# Computed substitutions in an antibody Fv against a DUF2849 domain-containing protein

The target is a DUF2849 domain-containing protein from Gammaproteobacteria.

Target sequence: MKKLLVIRNQNNHYLGRHGEWLDGSHVSALFRTEHRDAALNELFETNIRDFDLRGEILECEIDKHGYPVVELINPIAAVPDAMPATERAGGEALADDNTAT

Starting antibody Fv, heavy chain (HC) and light chain (LC), each numbered sequentially: VH: DVQLQESGPSLVKPSQTLSLTCSVTGDPLLIPHLSWIRKFPGNRLEYMGYVQLIGGTGYNPSLKSRISITRDTSKNQYYLDLNSVTTEDTATYYCANDFGEYWGQGTLVTVSA VL: DIVLTQSPATLSVTPGNSVSLSCRASQSVSNQLHWYQQKSHESPRLLIKYANTLVSGIPSRFSGSGSGTDFTLSINSVETEDFGMYFCQQPYSKISTFGGGTKLEIK

Here is the predicted structure of the unmutated complex.
Amino acid sequence: MKKLLVIRNQNNHYLGRHGEWLDGSHVSALFRTEHRDAALNELFETNIRDFDLRGEILECEIDKHGYPVVELINPIAAVPDAMPATERAGGEALADDNTAT
Amino acid sequence: DVQLQESGPSLVKPSQTLSLTCSVTGDPLLIPHLSWIRKFPGNRLEYMGYVQLIGGTGYNPSLKSRISITRDTSKNQYYLDLNSVTTEDTATYYCANDFGEYWGQGTLVTVSA
Amino acid sequence: DIVLTQSPATLSVTPGNSVSLSCRASQSVSNQLHWYQQKSHESPRLLIKYANTLVSGIPSRFSGSGSGTDFTLSINSVETEDFGMYFCQQPYSKISTFGGGTKLEIK
Repeated sequence: MKKLLVIRNQNNHYLGRHGEWLDGSHVSALFRTEHRDAALNELFETNIRDFDLRGEILECEIDKHGYPVVELINPIAAVPDAMPATERAGGEALADDNTAT
Repeated sequence: DVQLQESGPSLVKPSQTLSLTCSVTGDPLLIPHLSWIRKFPGNRLEYMGYVQLIGGTGYNPSLKSRISITRDTSKNQYYLDLNSVTTEDTATYYCANDFGEYWGQGTLVTVSA
Repeated sequence: DIVLTQSPATLSVTPGNSVSLSCRASQSVSNQLHWYQQKSHESPRLLIKYANTLVSGIPSRFSGSGSGTDFTLSINSVETEDFGMYFCQQPYSKISTFGGGTKLEIK
């Protein structure tokens, strides 16, 4: 069975399709690929943008909708109209606010 | 699966450079970032530093001018160089992935005249 | 710079009893605290990641709790194979630090 590859950082957040870090509650937003060379290249490019990144590539099971199965360890609180003065791709500020899920 | 193994001399004289190799076998995708840790007599652990996939490093300030961590991805090897050692550098040296899931078996290095 | 203080330094326990080991950080590390076991002549073994997540393959008698500055490793019904050193580690800062360890020994 094929598996999907995702990218996880030191906060157990996952790389989003647009370069953001996500908690994994919305799996359709995650970067994912079946190809090891693509995953490695993405990790490399993400690390260039975030020199402090301590990242890894994870093999994930695929759910019945084709999305990666990941652990939700560090939820990011949903902050309406959050002030993303920097939407810092690879930013490591973990928002431990409440999560409305 | 991945296996890590440290290698290098077990005895180094004071003022010399301690040089160790960490060899990675199995799936190197699982080790994109590698750390060196040492355990002193008396069971104290010290994080020495890391090297990233892109070659960037971070070093413990207590070691800063003496330490160098490098990698050779074509050989799946990582290297630790610690300059100007003293007897206080006697320790068991480990390589590990940064997430702490994979550790080498450790190698005891004794610094003695 | 983040100091982790583990207590007690030594904990003597009769097998079958439960224990709790403490790790206190000098500043908040959020939930970024890992627990390791190290037996004589072995490498450290990761038990708990991110304060409370049990690592695959670790017995369920191990659990972790806490956040911020105060963390606890609990071992329910200690078995003879559990004796050894226990370390906490904070990977929160760029340069990680370890606690001084707690030795778990037979009473």

Every structure and every outcome reported here is computed by a model; none has been measured in an experiment.

## Heavy-chain CDR loops

Trial 1 makes the substitution HC Phe99Tyr in the starting design, which serves as the first incumbent. Phe99 sits in CDR-H3, where its ring rests against target Asn9, Gln10, Arg54 and Glu56. The substitution is predicted to be severely damaging, and the incumbent stays. The model no longer places the binder with confidence, so no new contacts can be read. Tyrosine keeps the aromatic ring but adds a polar hydroxyl, which this site may not accommodate.

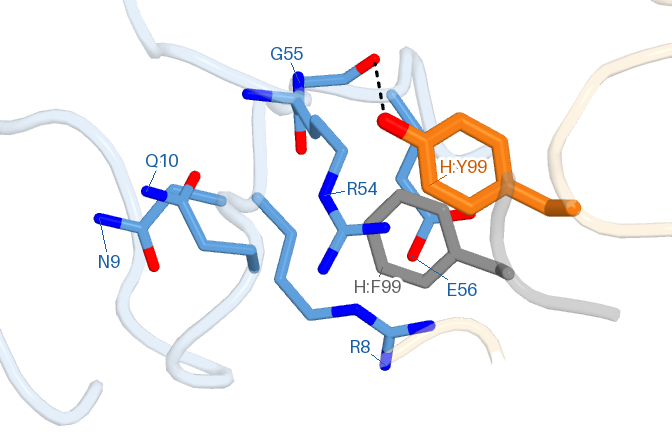
Close-up of HC Phe99Tyr, with the old side chain in gray, the new one in orange and target residues including Asn9, Gln10, Arg54 and Glu56 in blue. In every panel, a dashed line is a polar contact in that particular model; the discussion ignores those that don't recur across predictions.

Trial 2 turns to CDR-H1 with HC His33Lys. In the incumbent, the His33 side chain hydrogen-bonds to the backbone of target Leu53 and Gly55 and lies against Arg54 and Gly55. Predicted binding is far weaker with lysine, which is not carried forward. The binder's position becomes uncertain in the model. A likely contributor is charge: lysine brings a positive group towards the positive Arg54.

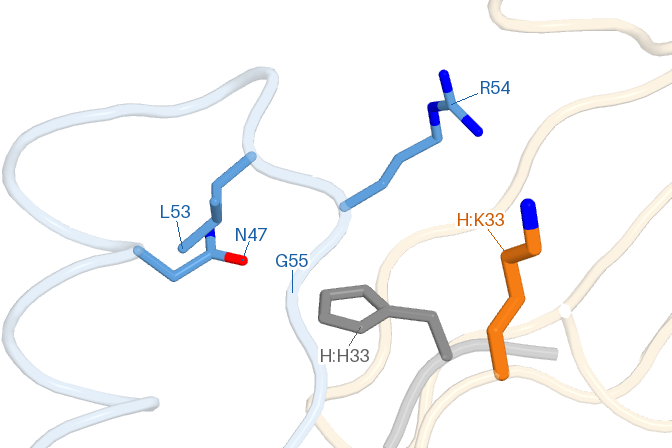
Close-up of HC His33Lys beside target Asn47, Leu53, Arg54 and Gly55.

Trial 3 tests HC Ile54Val in CDR-H2. Ile54 fills a largely hydrophobic patch made by target Phe44, Asn47, Ile48 and Phe51. The variant scores far below the incumbent, which is retained. Again the model offers no dependable placement. Valine is also hydrophobic but smaller, so it may fill the patch less well.

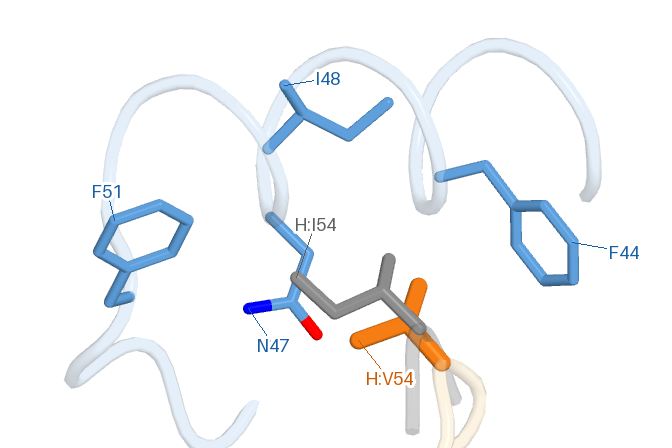
Close-up of HC Ile54Val beside target Phe44, Asn47, Ile48 and Phe51.

Trial 4 changes the neighbouring residue, HC Leu53Phe. Leu53 nestles against target Leu40, Leu43 and Phe44, all on helices. Predicted affinity decreases sharply, and leucine remains. No trustworthy arrangement emerges from which to read the phenylalanine's contacts. Both side chains are hydrophobic, so the larger size of the aromatic ring is the more plausible problem.

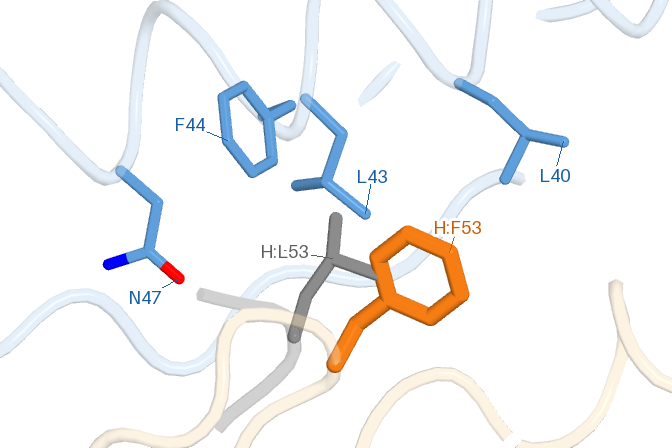
Close-up of HC Leu53Phe beside target Leu40, Leu43, Phe44 and Asn47.

Trial 5 returns to CDR-H1 with HC His33Gln. The histidine being replaced is the one that bonds to the backbone of target Leu53 and Gly55 and covers Arg54. Glutamine is predicted to weaken binding greatly, so the incumbent is unchanged. The modelled interface is not well defined. Glutamine is polar and uncharged, so charge repulsion cannot be the whole story at this position; the loss of the aromatic ring may matter too.

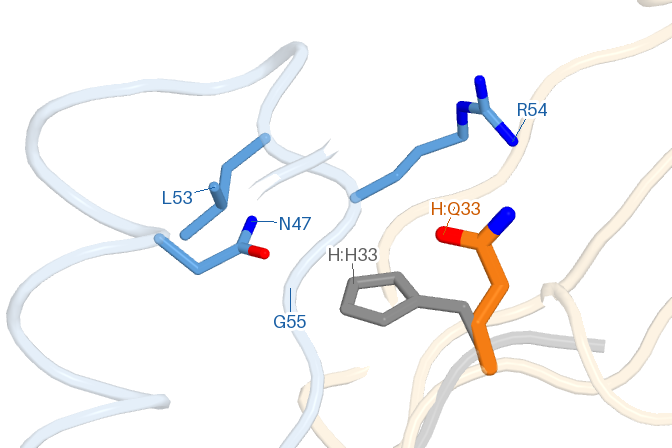
Close-up of HC His33Gln beside target Asn47, Leu53, Arg54 and Gly55.

Trial 6 places a different aromatic residue at the same position, HC His33Tyr. The contacts at stake are again those with target Leu53, Arg54 and Gly55. This variant, too, scores far below the incumbent and is set aside. Its placement on the target is unreliable. Since tyrosine has a ring, aromaticity alone evidently does not satisfy the site; its larger size may be part of the difficulty.

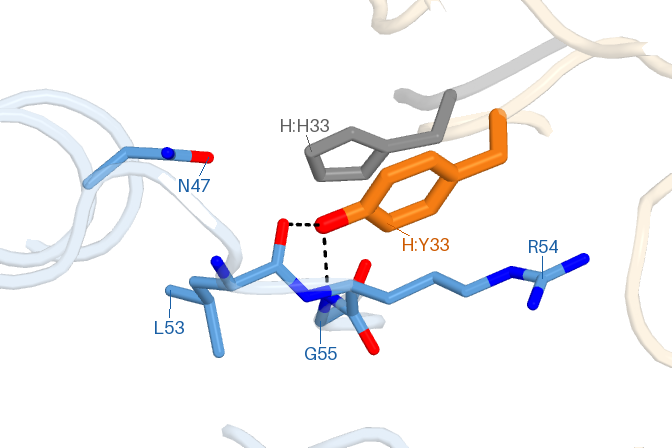
Close-up of HC His33Tyr beside target Asn47, Leu53, Arg54 and Gly55.

Trial 7 revisits CDR-H2 with HC Ile54Phe, a larger hydrophobic residue facing target Phe44, Asn47, Ile48 and Phe51. The substitution is predicted to be severely damaging, and isoleucine stays. The model cannot settle on how the binder sits. Phenylalanine may be too bulky here, just as valine may be too small.

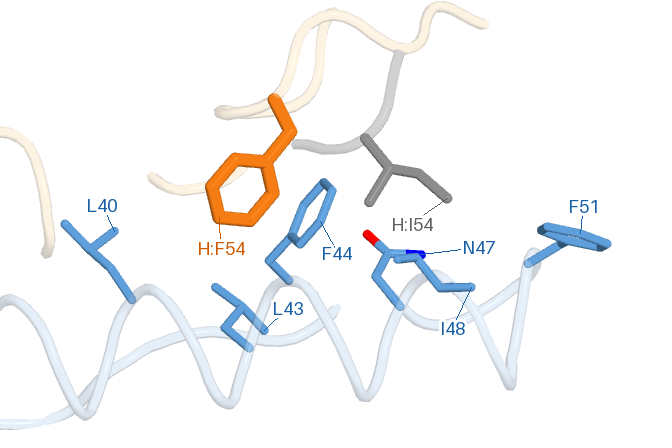
Close-up of HC Ile54Phe beside target residues including Phe44, Asn47, Ile48 and Phe51.

## CDR-H3 and CDR-H1

Trial 8 substitutes HC Asp98Glu in CDR-H3. Asp98 lies against target Arg54 and forms a salt bridge with it. The change is predicted to be advantageous, and Glu98 is carried forward in the new incumbent. Glu98 keeps the salt bridge, and its backbone now hydrogen-bonds to target Glu56. Nearby, HC Asn97 gains a hydrogen bond and packing with Glu56, while HC Phe99 reaches target Arg8. On the light chain, Gln32 loses its hydrogen bond to target Asn11 and Tyr50 loses its packing on Gln10. The longer acidic side chain preserves the charge pairing and may let CDR-H3 settle more favorably.

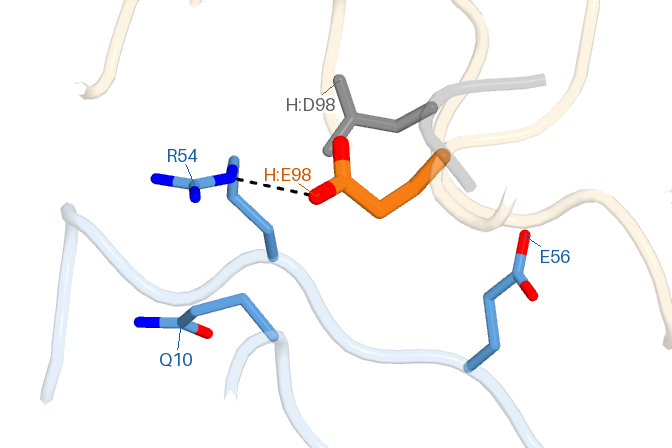
Close-up of HC Asp98Glu beside target Gln10, Arg54 and Glu56.

Trial 9 makes the substitution HC Pro28Ala in CDR-H1. Pro28 has no steady contact with the target. Predicted binding is stronger with alanine, which joins Glu98 in the incumbent. Ala28 has no steady target contact either, so the contacts do not explain the gain.

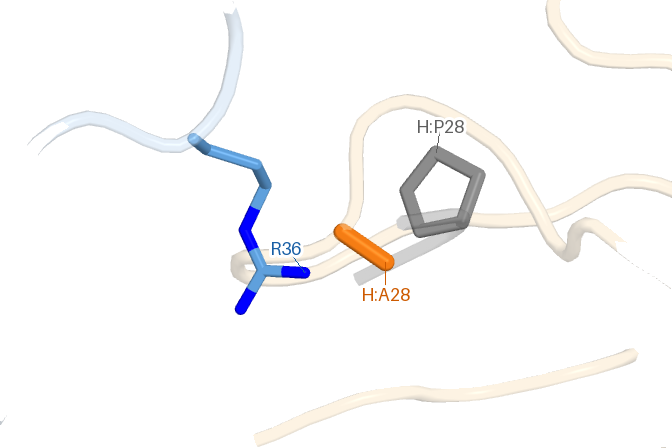
Close-up of HC Pro28Ala, with target Arg36 shown.

## Light-chain CDR-L2

Trial 10 introduces LC Tyr50Asp. The Tyr50 side chain hydrogen-bonds to the backbone of target Gln10 and packs against Asn11, Asn12 and Ile73. Predicted affinity falls steeply, and tyrosine is kept. The model loses a confident placement of the binder. Aspartate is small and charged, and it has no aromatic surface to offer Ile73, a likely reason for the loss.

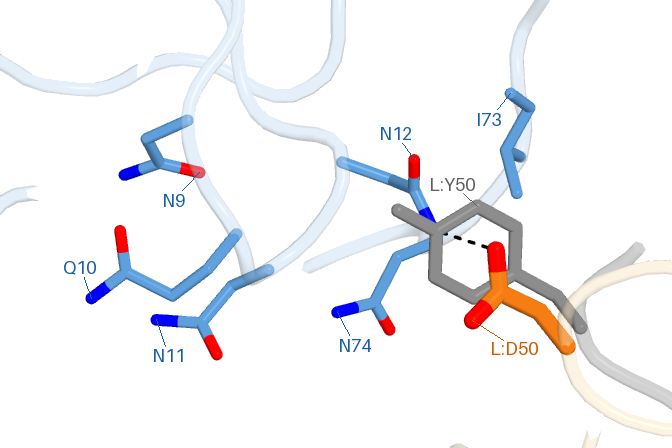
Close-up of LC Tyr50Asp beside target residues including Gln10, Asn11, Asn12 and Ile73.

Trial 11 puts a larger aromatic residue in the same place, LC Tyr50Trp, with the same tyrosine contacts at stake. Tryptophan scores far below the incumbent and is not adopted. This time its contacts can be read: Trp50 still packs on target Asn12 and Ile73, but the hydrogen bond to Gln10 and the packing on Asn11 are gone. Aromatic packing alone therefore seems insufficient at this position.

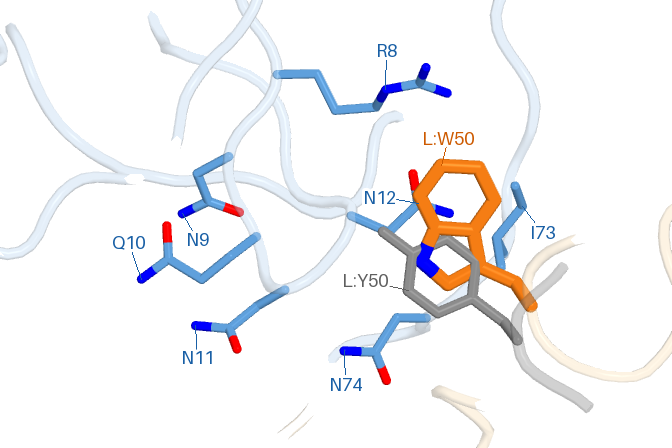
Close-up of LC Tyr50Trp beside target residues including Gln10, Asn11, Asn12 and Ile73.

## CDR-H3 and CDR-H2

Trial 12 replaces the CDR-H3 aromatic residue with proline, HC Phe99Pro. In the current incumbent, Phe99 packs on target Arg8, Asn9, Gln10 and Glu56. The predicted effect is strongly damaging, and phenylalanine remains. No reliable set of contacts is available for Pro99. Proline lacks the broad aromatic ring, which probably leaves this surface poorly covered.

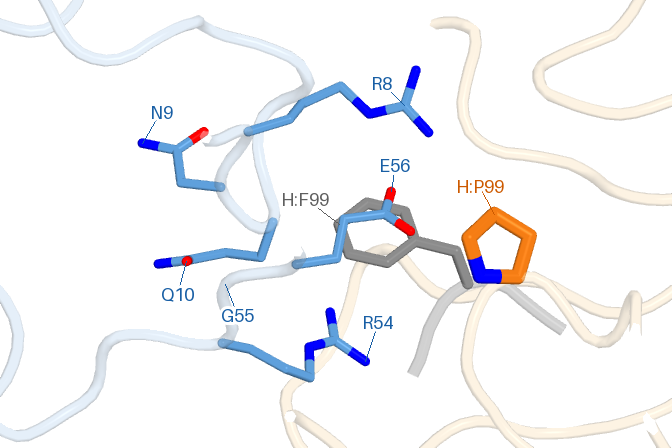
Close-up of HC Phe99Pro beside target residues including Arg8, Asn9, Gln10 and Glu56.

Trial 13 shortens a polar side chain in CDR-H2, HC Gln52Asn. The Gln52 side chain hydrogen-bonds to the backbone of target Phe51 and Leu53. Asparagine is predicted to strengthen binding, and it enters the incumbent alongside Glu98 and Ala28. Yet Asn52 makes only slight contact with target Asn47, Phe51 and Leu53. The visible contacts would suggest a loss, so they leave the improvement unexplained.

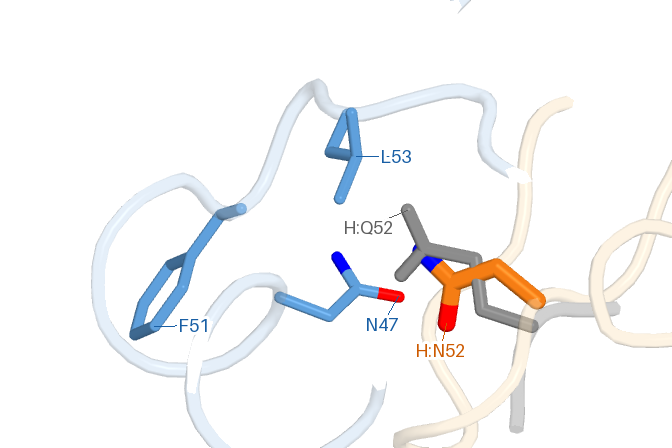
Close-up of HC Gln52Asn beside target Asn47, Phe51 and Leu53.

Trial 14 tests HC Ile54Pro against this updated incumbent, in which Ile54 still packs on target Phe44, Asn47, Ile48 and Phe51. The substitution is predicted to be tolerated, scoring about level with the incumbent, but it is not carried forward. Pro54 keeps the contacts with Phe44, Asn47 and Ile48 and loses the one with Phe51, while HC Leu30 gains packing on target Leu40. The retained hydrophobic contact may account for the tolerance.

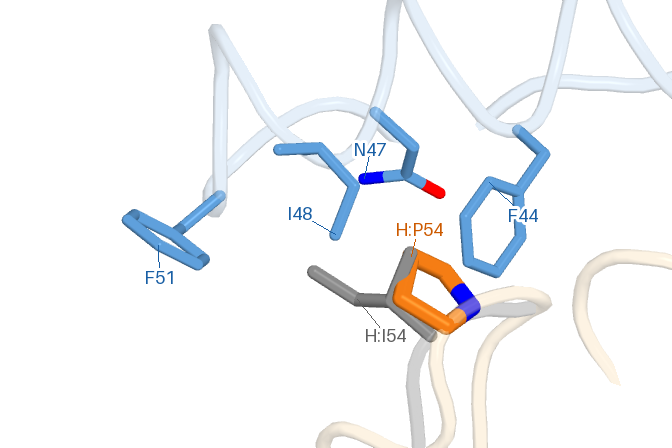
Close-up of HC Ile54Pro beside target Phe44, Asn47, Ile48 and Phe51.

## The edge of CDR-H1

Trial 15 exchanges one acid for another, HC Asp27Glu. In the incumbent, Asp27 lies near target Glu59, a pairing of like charges. Predicted binding is essentially unchanged, and aspartate stays. Glu27 sits near Glu59 as well, so the same unfavorable charge pairing probably persists.

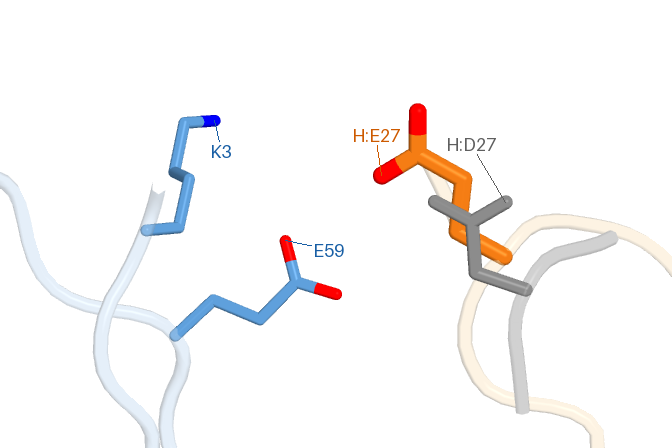
Close-up of HC Asp27Glu beside target Lys3 and Glu59.

Trial 16 makes the substitution HC Pro32Arg. Pro32 packs on target Leu43 and Glu56. Arginine scores below the incumbent, which is retained. Arg32 packs on target Leu40 and Leu43, and its backbone hydrogen-bonds to Glu56, as does the backbone of HC His33. The like-charge approach of LC Lys49 to target Arg8 also disappears. These changes look favorable, so the contacts do not explain the weaker prediction.

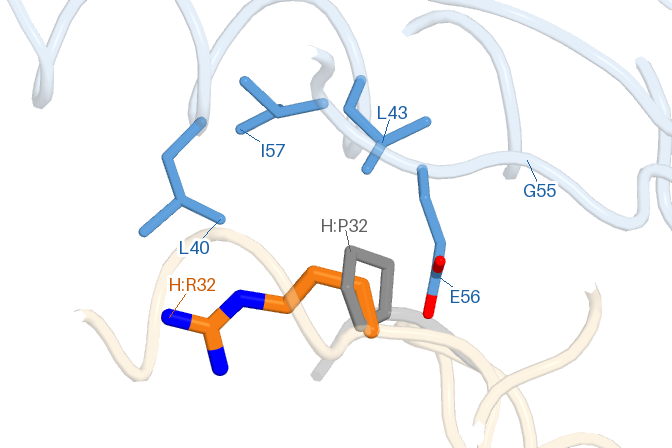
Close-up of HC Pro32Arg beside target residues including Leu40, Leu43 and Glu56.

The overall best design carries HC Asp98Glu, Pro28Ala and Gln52Asn, and is predicted to bind far more strongly than the starting design.

Best design, heavy and light chains: VH: DVQLQESGPSLVKPSQTLSLTCSVTGDALLIPHLSWIRKFPGNRLEYMGYVNLIGGTGYNPSLKSRISITRDTSKNQYYLDLNSVTTEDTATYYCANEFGEYWGQGTLVTVSA VL: DIVLTQSPATLSVTPGNSVSLSCRASQSVSNQLHWYQQKSHESPRLLIKYANTLVSGIPSRFSGSGSGTDFTLSINSVETEDFGMYFCQQPYSKISTFGGGTKLEIK

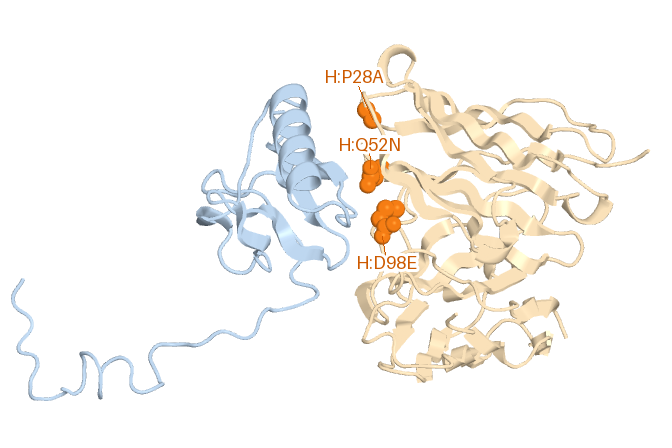
The whole final complex, with the target in pale blue, the binder in pale orange and the side chains that differ from the start as orange spheres.

## What this target wants from a binder

The predictions favor a hydrophobic CDR-H2 tip against the target's helices. HC Leu53 suits Leu43 and Phe44, and phenylalanine there is best avoided. At HC 54, isoleucine is the safe choice: valine and phenylalanine fare badly, whereas proline is tolerated in the later incumbent, so size alone does not decide the matter.

In CDR-H3, an acid at HC 98 pairs with target Arg54, and glutamate is preferred to aspartate. HC 99 calls for phenylalanine, with neither tyrosine's hydroxyl nor proline's missing ring. In CDR-H1, histidine at HC 33 outperforms lysine, glutamine and tyrosine, and proline at HC 32 is preferred to arginine. Either acid serves at HC 27, though both lie near target Glu59.

On the light chain, Tyr50 combines packing on target Ile73 with a hydrogen bond to Gln10. Aspartate and tryptophan are both poor substitutes.

Alanine at HC 28 and asparagine at HC 52 are also favored, but for reasons the contacts do not reveal. They are better treated as observations about this design than as general rules.